# Substitutions in an antibody Fv against ribosome-binding factor A

The target was ribosome-binding factor A from Granulibacter bethesdensis.

Target sequence: MSSRPPSSSGPAGIPKGAPSQRQLRVAEEIRHVLAGVFARQEFRDPELATTTFTINEVRISPDLKHATVFISRLGSSEIEPLLPNLKRVATYLRGEVAKVMRLRYAPELHFQPDSALEYAMHVDSLLRRPEVKRDLDE

Starting Fv, numbered sequentially along each chain: VH: QVQLVQSGAEVKKPGASVKVSCKASGYNLFLSIINWMRQAPGQGLEWMGWIAPFYGAITYADKFQGRVTFTLDTSISTAYMELSRLRSDDTAVYYCARYDLKPTSFAYWGQGTLVTVSS VL: DVVMTQSPLSLPVTLGQPASISCRSSQSLLSKYGLTLLHWYLQKPGQSPQLLIYLVSNRASGVPDRFSGSGSGTDFTLKISRVEAEDVGVYYCMQSYDLPFTFGQGTKLEIK

Predicted starting complex, target first:
């Protein structure tokens, strides 16, 4: 009998916003798999096949169904023009992840520029801030 | 094209509750951080809080803590804001807005929902 | 809470002339990740706010290059090099540095 995941029925702010250890391990495993796939450069899409990518970070949702992949390309070229190309191969990349992962379904992959990562870090800091009302204990 | 479409205007009595819907199209709502703002007539904008399903997080502004609830129904791509124990000074236009990592601000807003609380 | 203070609150301008709006925050908006979390919105009459400038100086998609933003720390400026009729509305600065997110009071731009 599978346990029920946390639901929206709990109190406001139920999750702290910090990922669980399982989320962190799954995210790193996905990053490792994707780094290997991109390093082989075996895409049929010529723009993808001629580009060297770096998988900078992966983040995964608490239900493990969605992953955000922060990606860059070697050199000074912007990644944004290649995001449609990456989206078109997302199903193939999910298949590669599924081969390694022991999940019932591989997460849906969503590509973001690595330049969005510093924005994501700011959001993380807001979600993890100590409560201002508890500064009386300091 | 990203669109946020809100439910229609409401008239409420003091002490009642209101639930405003915000239906998203053109993107996956689960990946969004949905913010709620309000604007009293002739006044400025006030942030009420956010819901960040990807991060598993909800934050309410202190002023609304205990009276406001944010929820999602991802099967119909709709976010909800419910405000309880309404007062006449809750009369405002309520907005949902999508927070995007780039540009780290609110690029997409719903059309607004007027809630009138008459004593 | 971070207090955002705009000036002027009312800005009548002749068509084709420049306009400038000031915004001051009660604390620095520079994050430890190198972002200055200051943004500008325009609310045209009868409309929702729309993003104009993000992160001090970056124009949002579709925003004409006559709009520019500048500033650092606690002092920020929005400039319109040549005001057009479509620029009428209320301009807000907004900070996303700290919760709660807060807006300036608004600057109403009108054509004389």
């Amino acid at each position: 009998m599978s346990s029920r995941p946390p639901s929206s029925s709990g109190p406001a702010g139920i999750p702290k916003g910090a990922p669980s250890q399982r989320q962190l391990r799954v995210a790193e495993e996905i990053r490792h798999v994707l780094a290997g796939v991109f390093a082989r450069q075996e895409f049929r899409d010529p723009e993808l096949a001629t580009t060297t990518f770096t998988i900078n970070e992966v983040r995964i949702s608490p239900d493990l169904k969605h992953a955000t992949v922060f990606i860059s390309r070697l050199g000074s070229s912007e990644i944004e023009p290649l995001l449609p190309n990456l989206k078109r191969v997302a199903t193939y990349l999910r298949g590669e992840v599924a081969k390694v992962m022991r999940l019932r379904y591989a997460p849906e992959l969503h590509f973001q520029p690595d330049s969005a990562l510093e924005y994501a870090m700011h959001v993380d800091s807001l979600l993890r801030r100590p409560e201002v009302k508890r500064d009386l204990d300091e | 094209q990203v669109q946020l479409v809100q439910s229609g205007a409401e008239v409420k009595k003091p002490g009642a509750s209101v639930k405003v819907s915000c239906k998203a199209s053109g993107y996956n709502l689960f990946l969004s951080i949905i913010n709620w703002m309000r604007q009293a007539p002739g006044q400025g904008l006030e942030w009420m809080g956010w819901i960040a399903p990807f991060y598993g997080a909800i934050t309410y502004a202190d002023k609304f803590q205990g009276r406001v609830t944010f929820t999602l129904d991802t099967s119909i791509s709709t976010a909800y804001m419910e405000l309880s124990r309404l007062r006449s000074d809750d009369t405002a236009v309520y907005y949902c807005a999508r927070y995007d990592l780039k540009p780290t601000s609110f690029a997409y807003w719903g059309q607004g929902t007027l809630v009138t609380v008459s004593s | 809470d971070v207090v955002m203070t705009q000036s002027p609150l009312s800005l009548p301008v002749t068509l084709g002339q420049p306009a400038s709006i000031s915004c001051r925050s009660s604390q620095s908006l520079l994050s430890k990740y190198g972002l200055t979390l200051l943004h500008w919105y325009l609310q045209k009459p009868g409309q929702s706010p729309q993003l104009l400038i993000y992160l001090v100086s970056n124009r949002a998609s579709g925003v004409p290059d006559r709009f520019s933003g500048s500033g650092s720390g606690t002092d920020f400026t929005l400039k319109i090099s040549r005001v057009e009729a479509e620029d009428v509305g209320v301009y807000y600065c907004m900070q996303s540095y700290d919760l709660p997110f807060t807006f300036g009071q608004g600057t109403k731009l009108e054509i004389k």

All structures and binding outcomes described here were predicted by computer, and none was measured experimentally.

## Trial 1: VH P53Y

VH P53, in CDR-H2, only grazed target P62. With tyrosine in its place, predicted binding was essentially unchanged, and the starting design remained the parent. The new ring lay against target S61 and H66 and hydrogen-bonded to D63 and H66. Meanwhile VH F30 and F54 lost contact with target H66, which may have cancelled the gain.

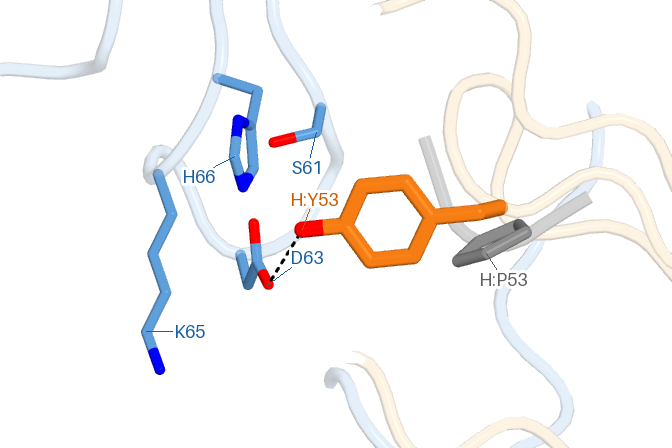
VH P53Y near target S61, D63 and H66, with the old side chain gray, the new one orange and target residues blue. Each close-up shows one of several predicted models, with close polar atoms joined by dashes; only those that persist from model to model count as bonds in the text.

## Trial 2: VH L101Y + VH T104F + VL Y33R + VL Y97V

In CDR-H3, VH L101 touched target Y119, A120 and V123, and VH T104 touched target Y119. VL Y33 in CDR-L1 met target M121 and H122, while VL Y97 in CDR-L3 brushed target H122 and L126. The combination was predicted to boost binding greatly and became the parent.

VH Y101 now lay against target P113, A116 and Y119, and VH F104 against target E118, Y119 and H122. VL R33 met target E118 and M121, while VL V97 stayed peripheral. The new rings plausibly enclosed target Y119 better, although this trial isolated no single substitution.

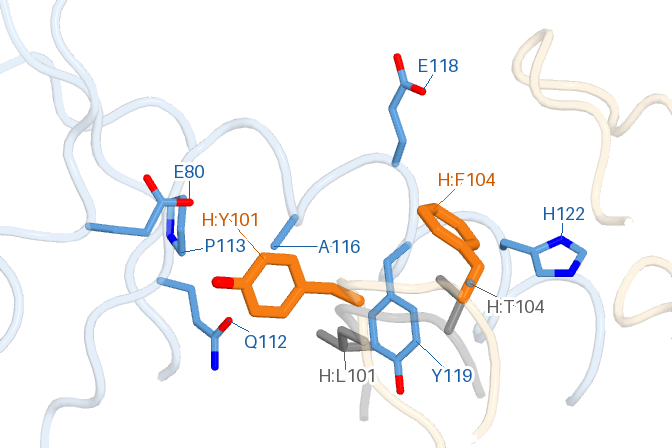
VH L101Y + VH T104F with target P113, A116, E118, Y119 and H122.

## Trial 3: VH Y99S + VH D100E + VL S96T + VL D98Q

In CDR-H3, VH Y99 packed against target Y119 and made a backbone hydrogen bond with it, while VH D100 grazed it. In CDR-L3, VL S96 made a backbone hydrogen bond with target H122, and VL D98 skimmed target L126. Predicted binding was reduced, so the parent stayed.

VL T96 kept its bond and VL Q98 gained one to target R129. However, VH S99 and E100 made no lasting contact, and VH Y101 left target P113, A116 and Y119. Disturbed CDR-H3 packing probably outweighed the added bond.

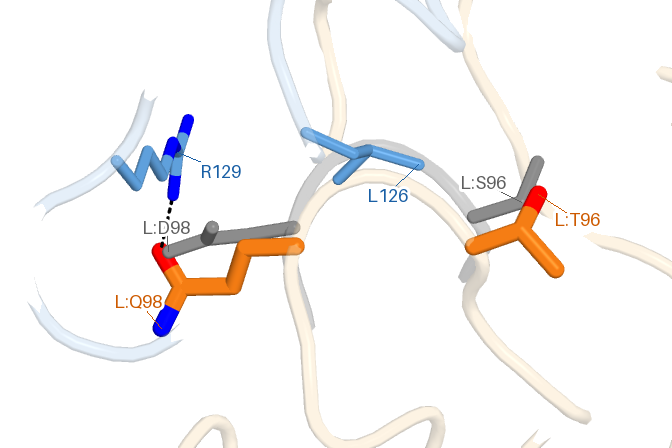
VL S96T + VL D98Q with target L126 and R129.

## Trial 4: VL R33Y

VL R33, which touched target E118 and M121, reverted to tyrosine. The substitution was predicted to be deleterious, though with some doubt, and was not kept. Tyrosine met target M121 and H122 instead. A positive charge may better suit the neighbourhood of acidic target E118, although no salt bridge was seen.

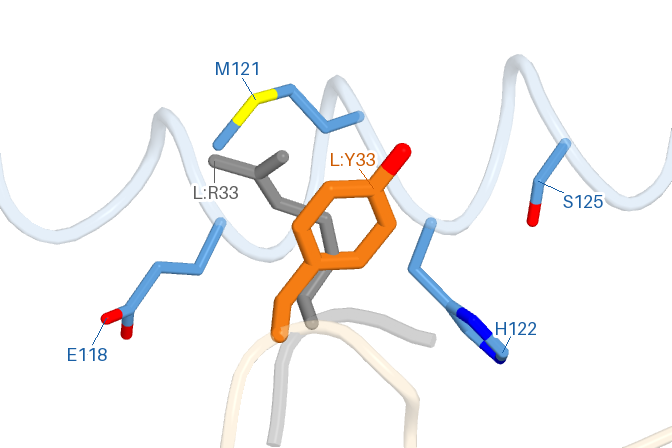
VL R33Y with target E118, M121 and H122.

## Trial 5: VH F30L + VH F54Y + VH F104I + VL L37H

VH F30 (CDR-H1) and F54 (CDR-H2) both touched target S61 and H66, the latter also reaching R59 and I60. VH F104 covered target E118, Y119 and H122, and VL L37 (CDR-L1) met target H122. This variant was expected to be a weaker binder and was dropped.

VH Y54 added hydrogen bonds to target R59, I60 and T68, and VL H37 kept its contact. But VH L30 retained only target H66, and VH I104 only target Y119, suggesting that the bonds could not replace lost aromatic packing.

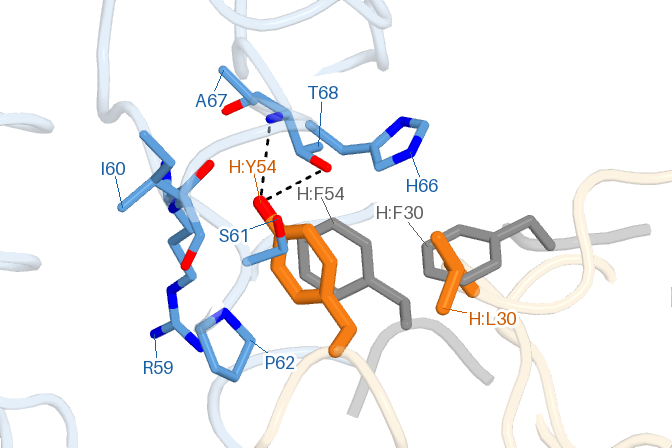
VH F54Y + VH F30L with target R59, I60, S61, H66 and T68.

## Trial 6: VH Y99F + VH Y101L + VH F104V + VL R33Y

The three VH rings all touched target Y119, and VL R33 lay against target E118 and M121. Replacing them was predicted to diminish binding, and the parent was retained.

VH F99 moved to target V123, VH L101 gave up target P113 and A116 for A120 and V123, and neither VH V104 nor VL Y33 reached target E118. The smaller CDR-H3 side chains probably covered the helix less well.

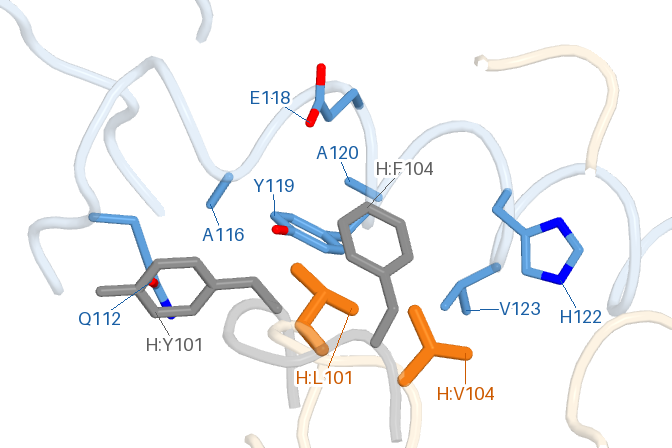
VH Y101L + VH F104V with target A116, E118, Y119, H122 and V123.

## Trial 7: VH Y101I + VH F104L + VL R33Y + VL D98E

VH Y101 and F104 flanked target Y119, VL R33 met target E118 and M121, and VL D98 brushed target L126. Predicted binding was reduced, and the set was discarded.

VH I101 touched only target Y119 and A120, VH L104 and VL Y33 missed target E118, and VL E98 remained marginal. New contacts near the target's N-terminus apparently did not compensate for the lost packing.

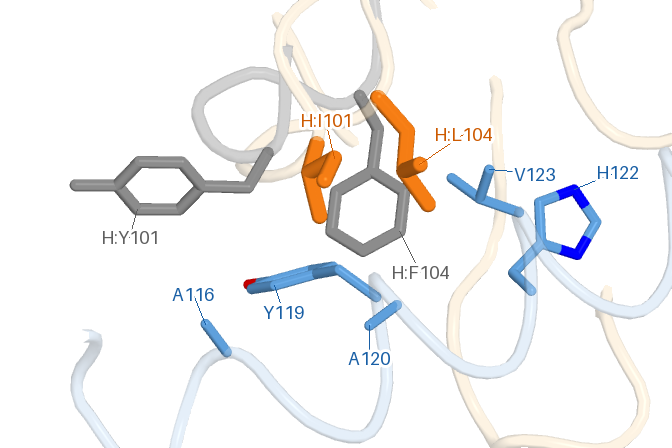
VH Y101I + VH F104L near target A116, Y119, A120 and H122, with the parent overlaid on the new pose.

## Trial 8: VH Y101I

VH Y101 rested on target P113, A116 and Y119. Isoleucine alone was predicted to be deleterious and was not adopted. It touched target Q112, A116 and Y119 but missed P113. A long, flat ring probably bridged that proline and the helix better than a short, branched side chain.

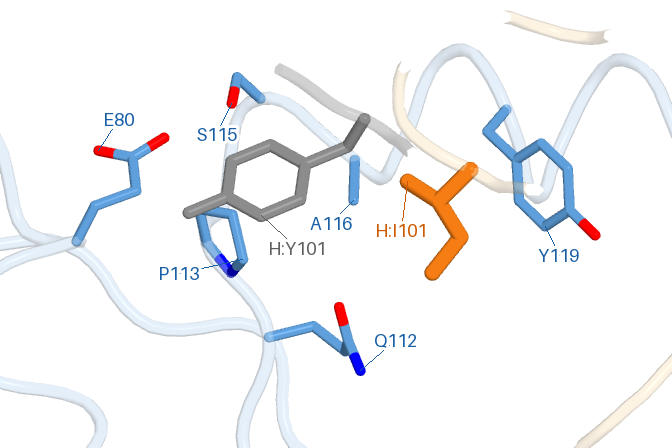
VH Y101I with target Q112, P113, A116 and Y119.

## Trial 9: VH P53Y

In the current parent, VH P53 had no stable contact with the target. With tyrosine there, predicted binding was greatly improved, and the substitution was carried forward.

VH Y53 packed against target I14, P15, D63 and H66 and hydrogen-bonded to D63, while VH I51 also gained target I14. The ring appeared to hold the target's N-terminal loop against its folded body. In trial 1 it had not engaged that loop, which may explain why one substitution fared so differently in two backgrounds.

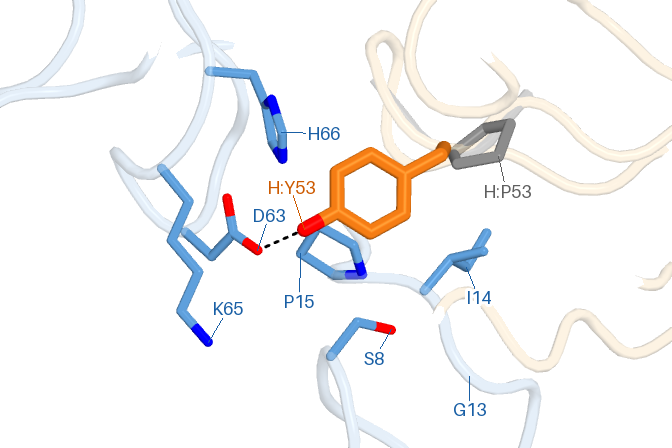
VH P53Y near target I14, P15, D63 and H66, with the previous parent overlaid on the new pose.

## Trial 10: VH Y53P + VH Y101L + VL R33Y

VH Y53 linked target I14 and P15 with D63 and H66, VH Y101 touched target Q112, P113, A116 and Y119, and VL R33 met target E118 and M121. Reverting all three was predicted to diminish binding sharply, so the parent stood.

The pose shifted, and VH P53 made no steady contact. VH L101 kept only target A116 and Y119, and VL Y33 traded target E118 for H122. These losses probably added together.

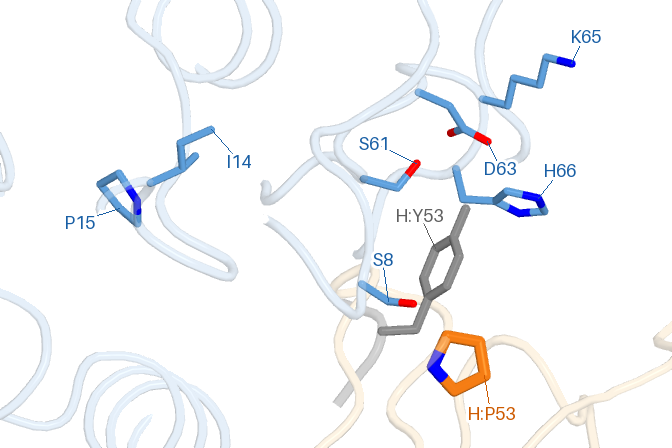
VH Y53P with target I14, P15, D63 and H66.

## Trial 11: VH A52S + VH Y99P + VH P103S

VH A52 in CDR-H2 grazed target I14, VH Y99 engaged target Y119, and VH P103 in CDR-H3 had no regular partner. The set was predicted to be slightly beneficial and became the parent.

Neither serine added a contact. VH P99 still packed against target Y119 but lost the backbone hydrogen bond, which therefore seemed dispensable. The contacts did not explain the small gain.

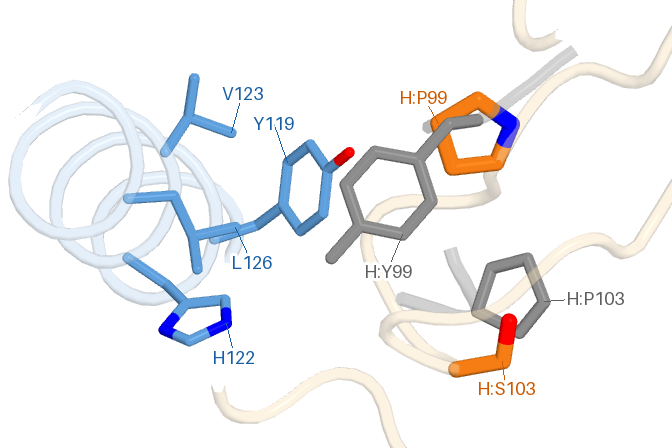
VH Y99P + VH P103S with target Y119, H122 and V123.

## Trial 12: VH L31H + VH Y53M + VH F54Y + VH D100A

VH L31 in CDR-H1 touched target H110, and VH Y53 met target I14, P15, D63 and H66. VH F54 covered target R59 to S61 and H66 to T68, while VH D100 skimmed target Y119. The result was expected to be a much weaker binder and was set aside.

VH H31 gained a hydrogen bond to target T68, but VH M53 lost target D63 and H66, VH Y54 kept only target R59, and VH A100 had no steady partner. The loosened CDR-H2 packing was the likeliest cause.

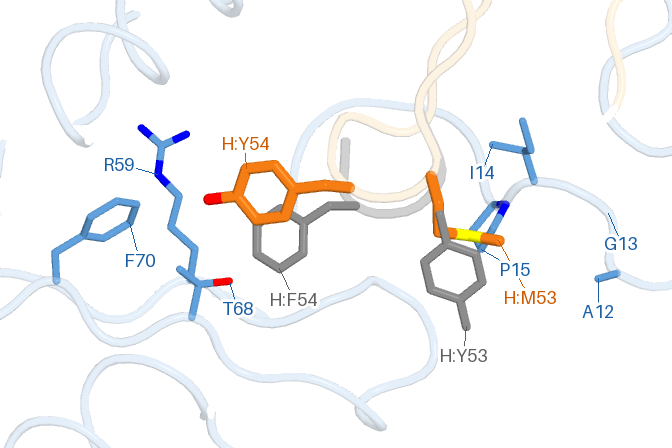
VH Y53M + VH F54Y with target I14, P15, R59 and T68.

## Trial 13: VH Y53P + VH Y101L + VL R33Y

In this parent, VH Y53 still joined target I14 and P15 to D63 and H66. VH Y101 lay on target P113, A116 and Y119 and hydrogen-bonded to E80, while VL R33 touched target M121. Predicted binding was greatly reduced by the triple reversion, which was not kept.

VH P53 reached only target I14, VH L101 lost target E80 and P113, and VL Y33 retained target M121. The two missing VH rings probably accounted for most of the decline.

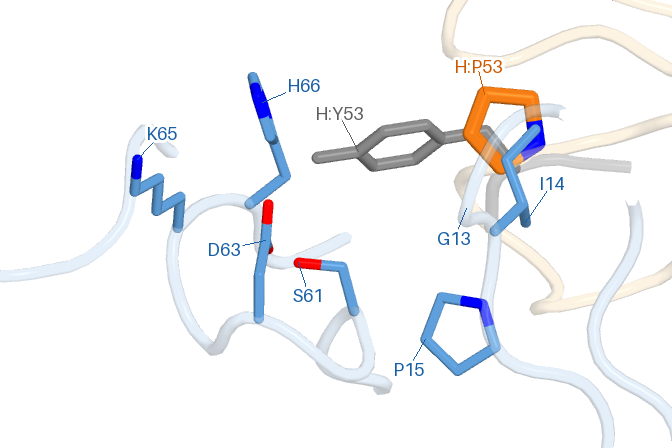
VH Y53P beside target I14, P15, D63 and H66.

## Trial 14: VH Y53V

Valine replaced VH Y53, which contacted target I14, P15, D63 and H66. This single substitution was predicted to be strongly deleterious, leaving the parent in place. Valine touched only target I14, and neighbouring VH F54 lost target I60, S61 and H66. A small hydrophobic group seemed unable to span the site, and it offered no hydroxyl to target D63.

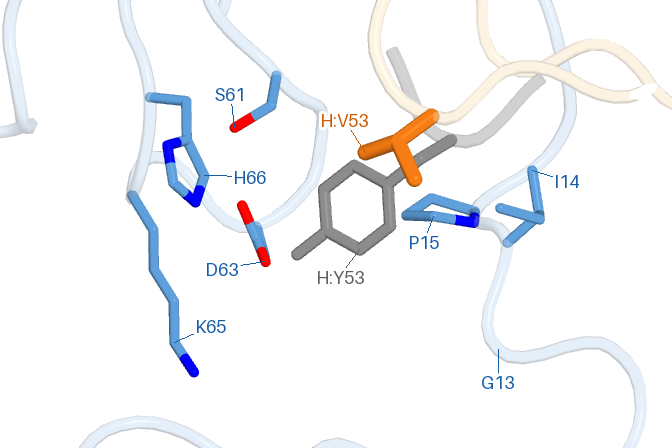
VH Y53V with target I14, P15, D63 and H66.

## Trial 15: VH Y101F

VH Y101 hydrogen-bonded to target E80 and rested on P113, A116 and Y119. Removing its hydroxyl was predicted to be neutral, and tyrosine was retained. Phenylalanine lost the bond but preserved the packing, suggesting that the ring was what mattered.

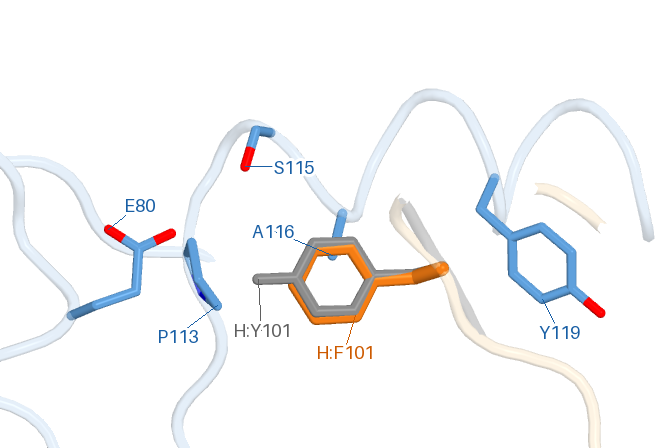
VH Y101F with target E80, P113, A116 and Y119.

## The final design and what the target wants

The best design came from trial 11 and was expected to be a much stronger binder than the starting Fv. It carried A52S + P53Y + Y99P + L101Y + P103S + T104F in VH and Y33R + Y97V in VL.

Final sequences: VH: QVQLVQSGAEVKKPGASVKVSCKASGYNLFLSIINWMRQAPGQGLEWMGWISYFYGAITYADKFQGRVTFTLDTSISTAYMELSRLRSDDTAVYYCARPDYKSFSFAYWGQGTLVTVSS VL: DVVMTQSPLSLPVTLGQPASISCRSSQSLLSKRGLTLLHWYLQKPGQSPQLLIYLVSNRASGVPDRFSGSGSGTDFTLKISRVEAEDVGVYYCMQSVDLPFTFGQGTKLEIK

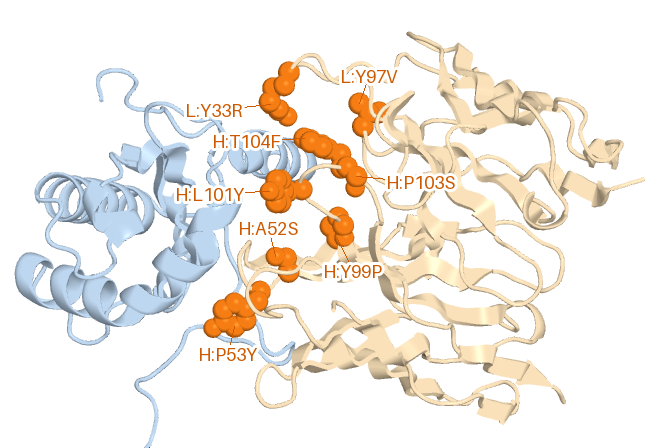
The final complex, with the target pale blue, the binder pale orange and side chains that differ from the start as orange spheres.

The predictions favored two aromatic clusters. In CDR-H2, tyrosine at VH 53 joined target I14 and P15 to D63 and H66, a benefit seen only after the trial 2 substitutions, while VH F54 covered the adjacent strands. In CDR-H3, either tyrosine or phenylalanine at VH 101 spanned target P113, A116 and Y119. VH F104 covered target E118, Y119 and H122, although neither it nor VH F54 was tested alone.

Arginine was tentatively preferred to tyrosine at VL 33. Hydrophobic packing by VH W50 and Y55 and VL L99 and F101, none of them varied, covered target V123, L126 and L127.

The predictions disfavored replacing the rings at VH 53 and 101 with aliphatic side chains. They also disfavored combinations that shrank VH F104, put tyrosine at VH 54, or gained hydrogen bonds at the expense of packing.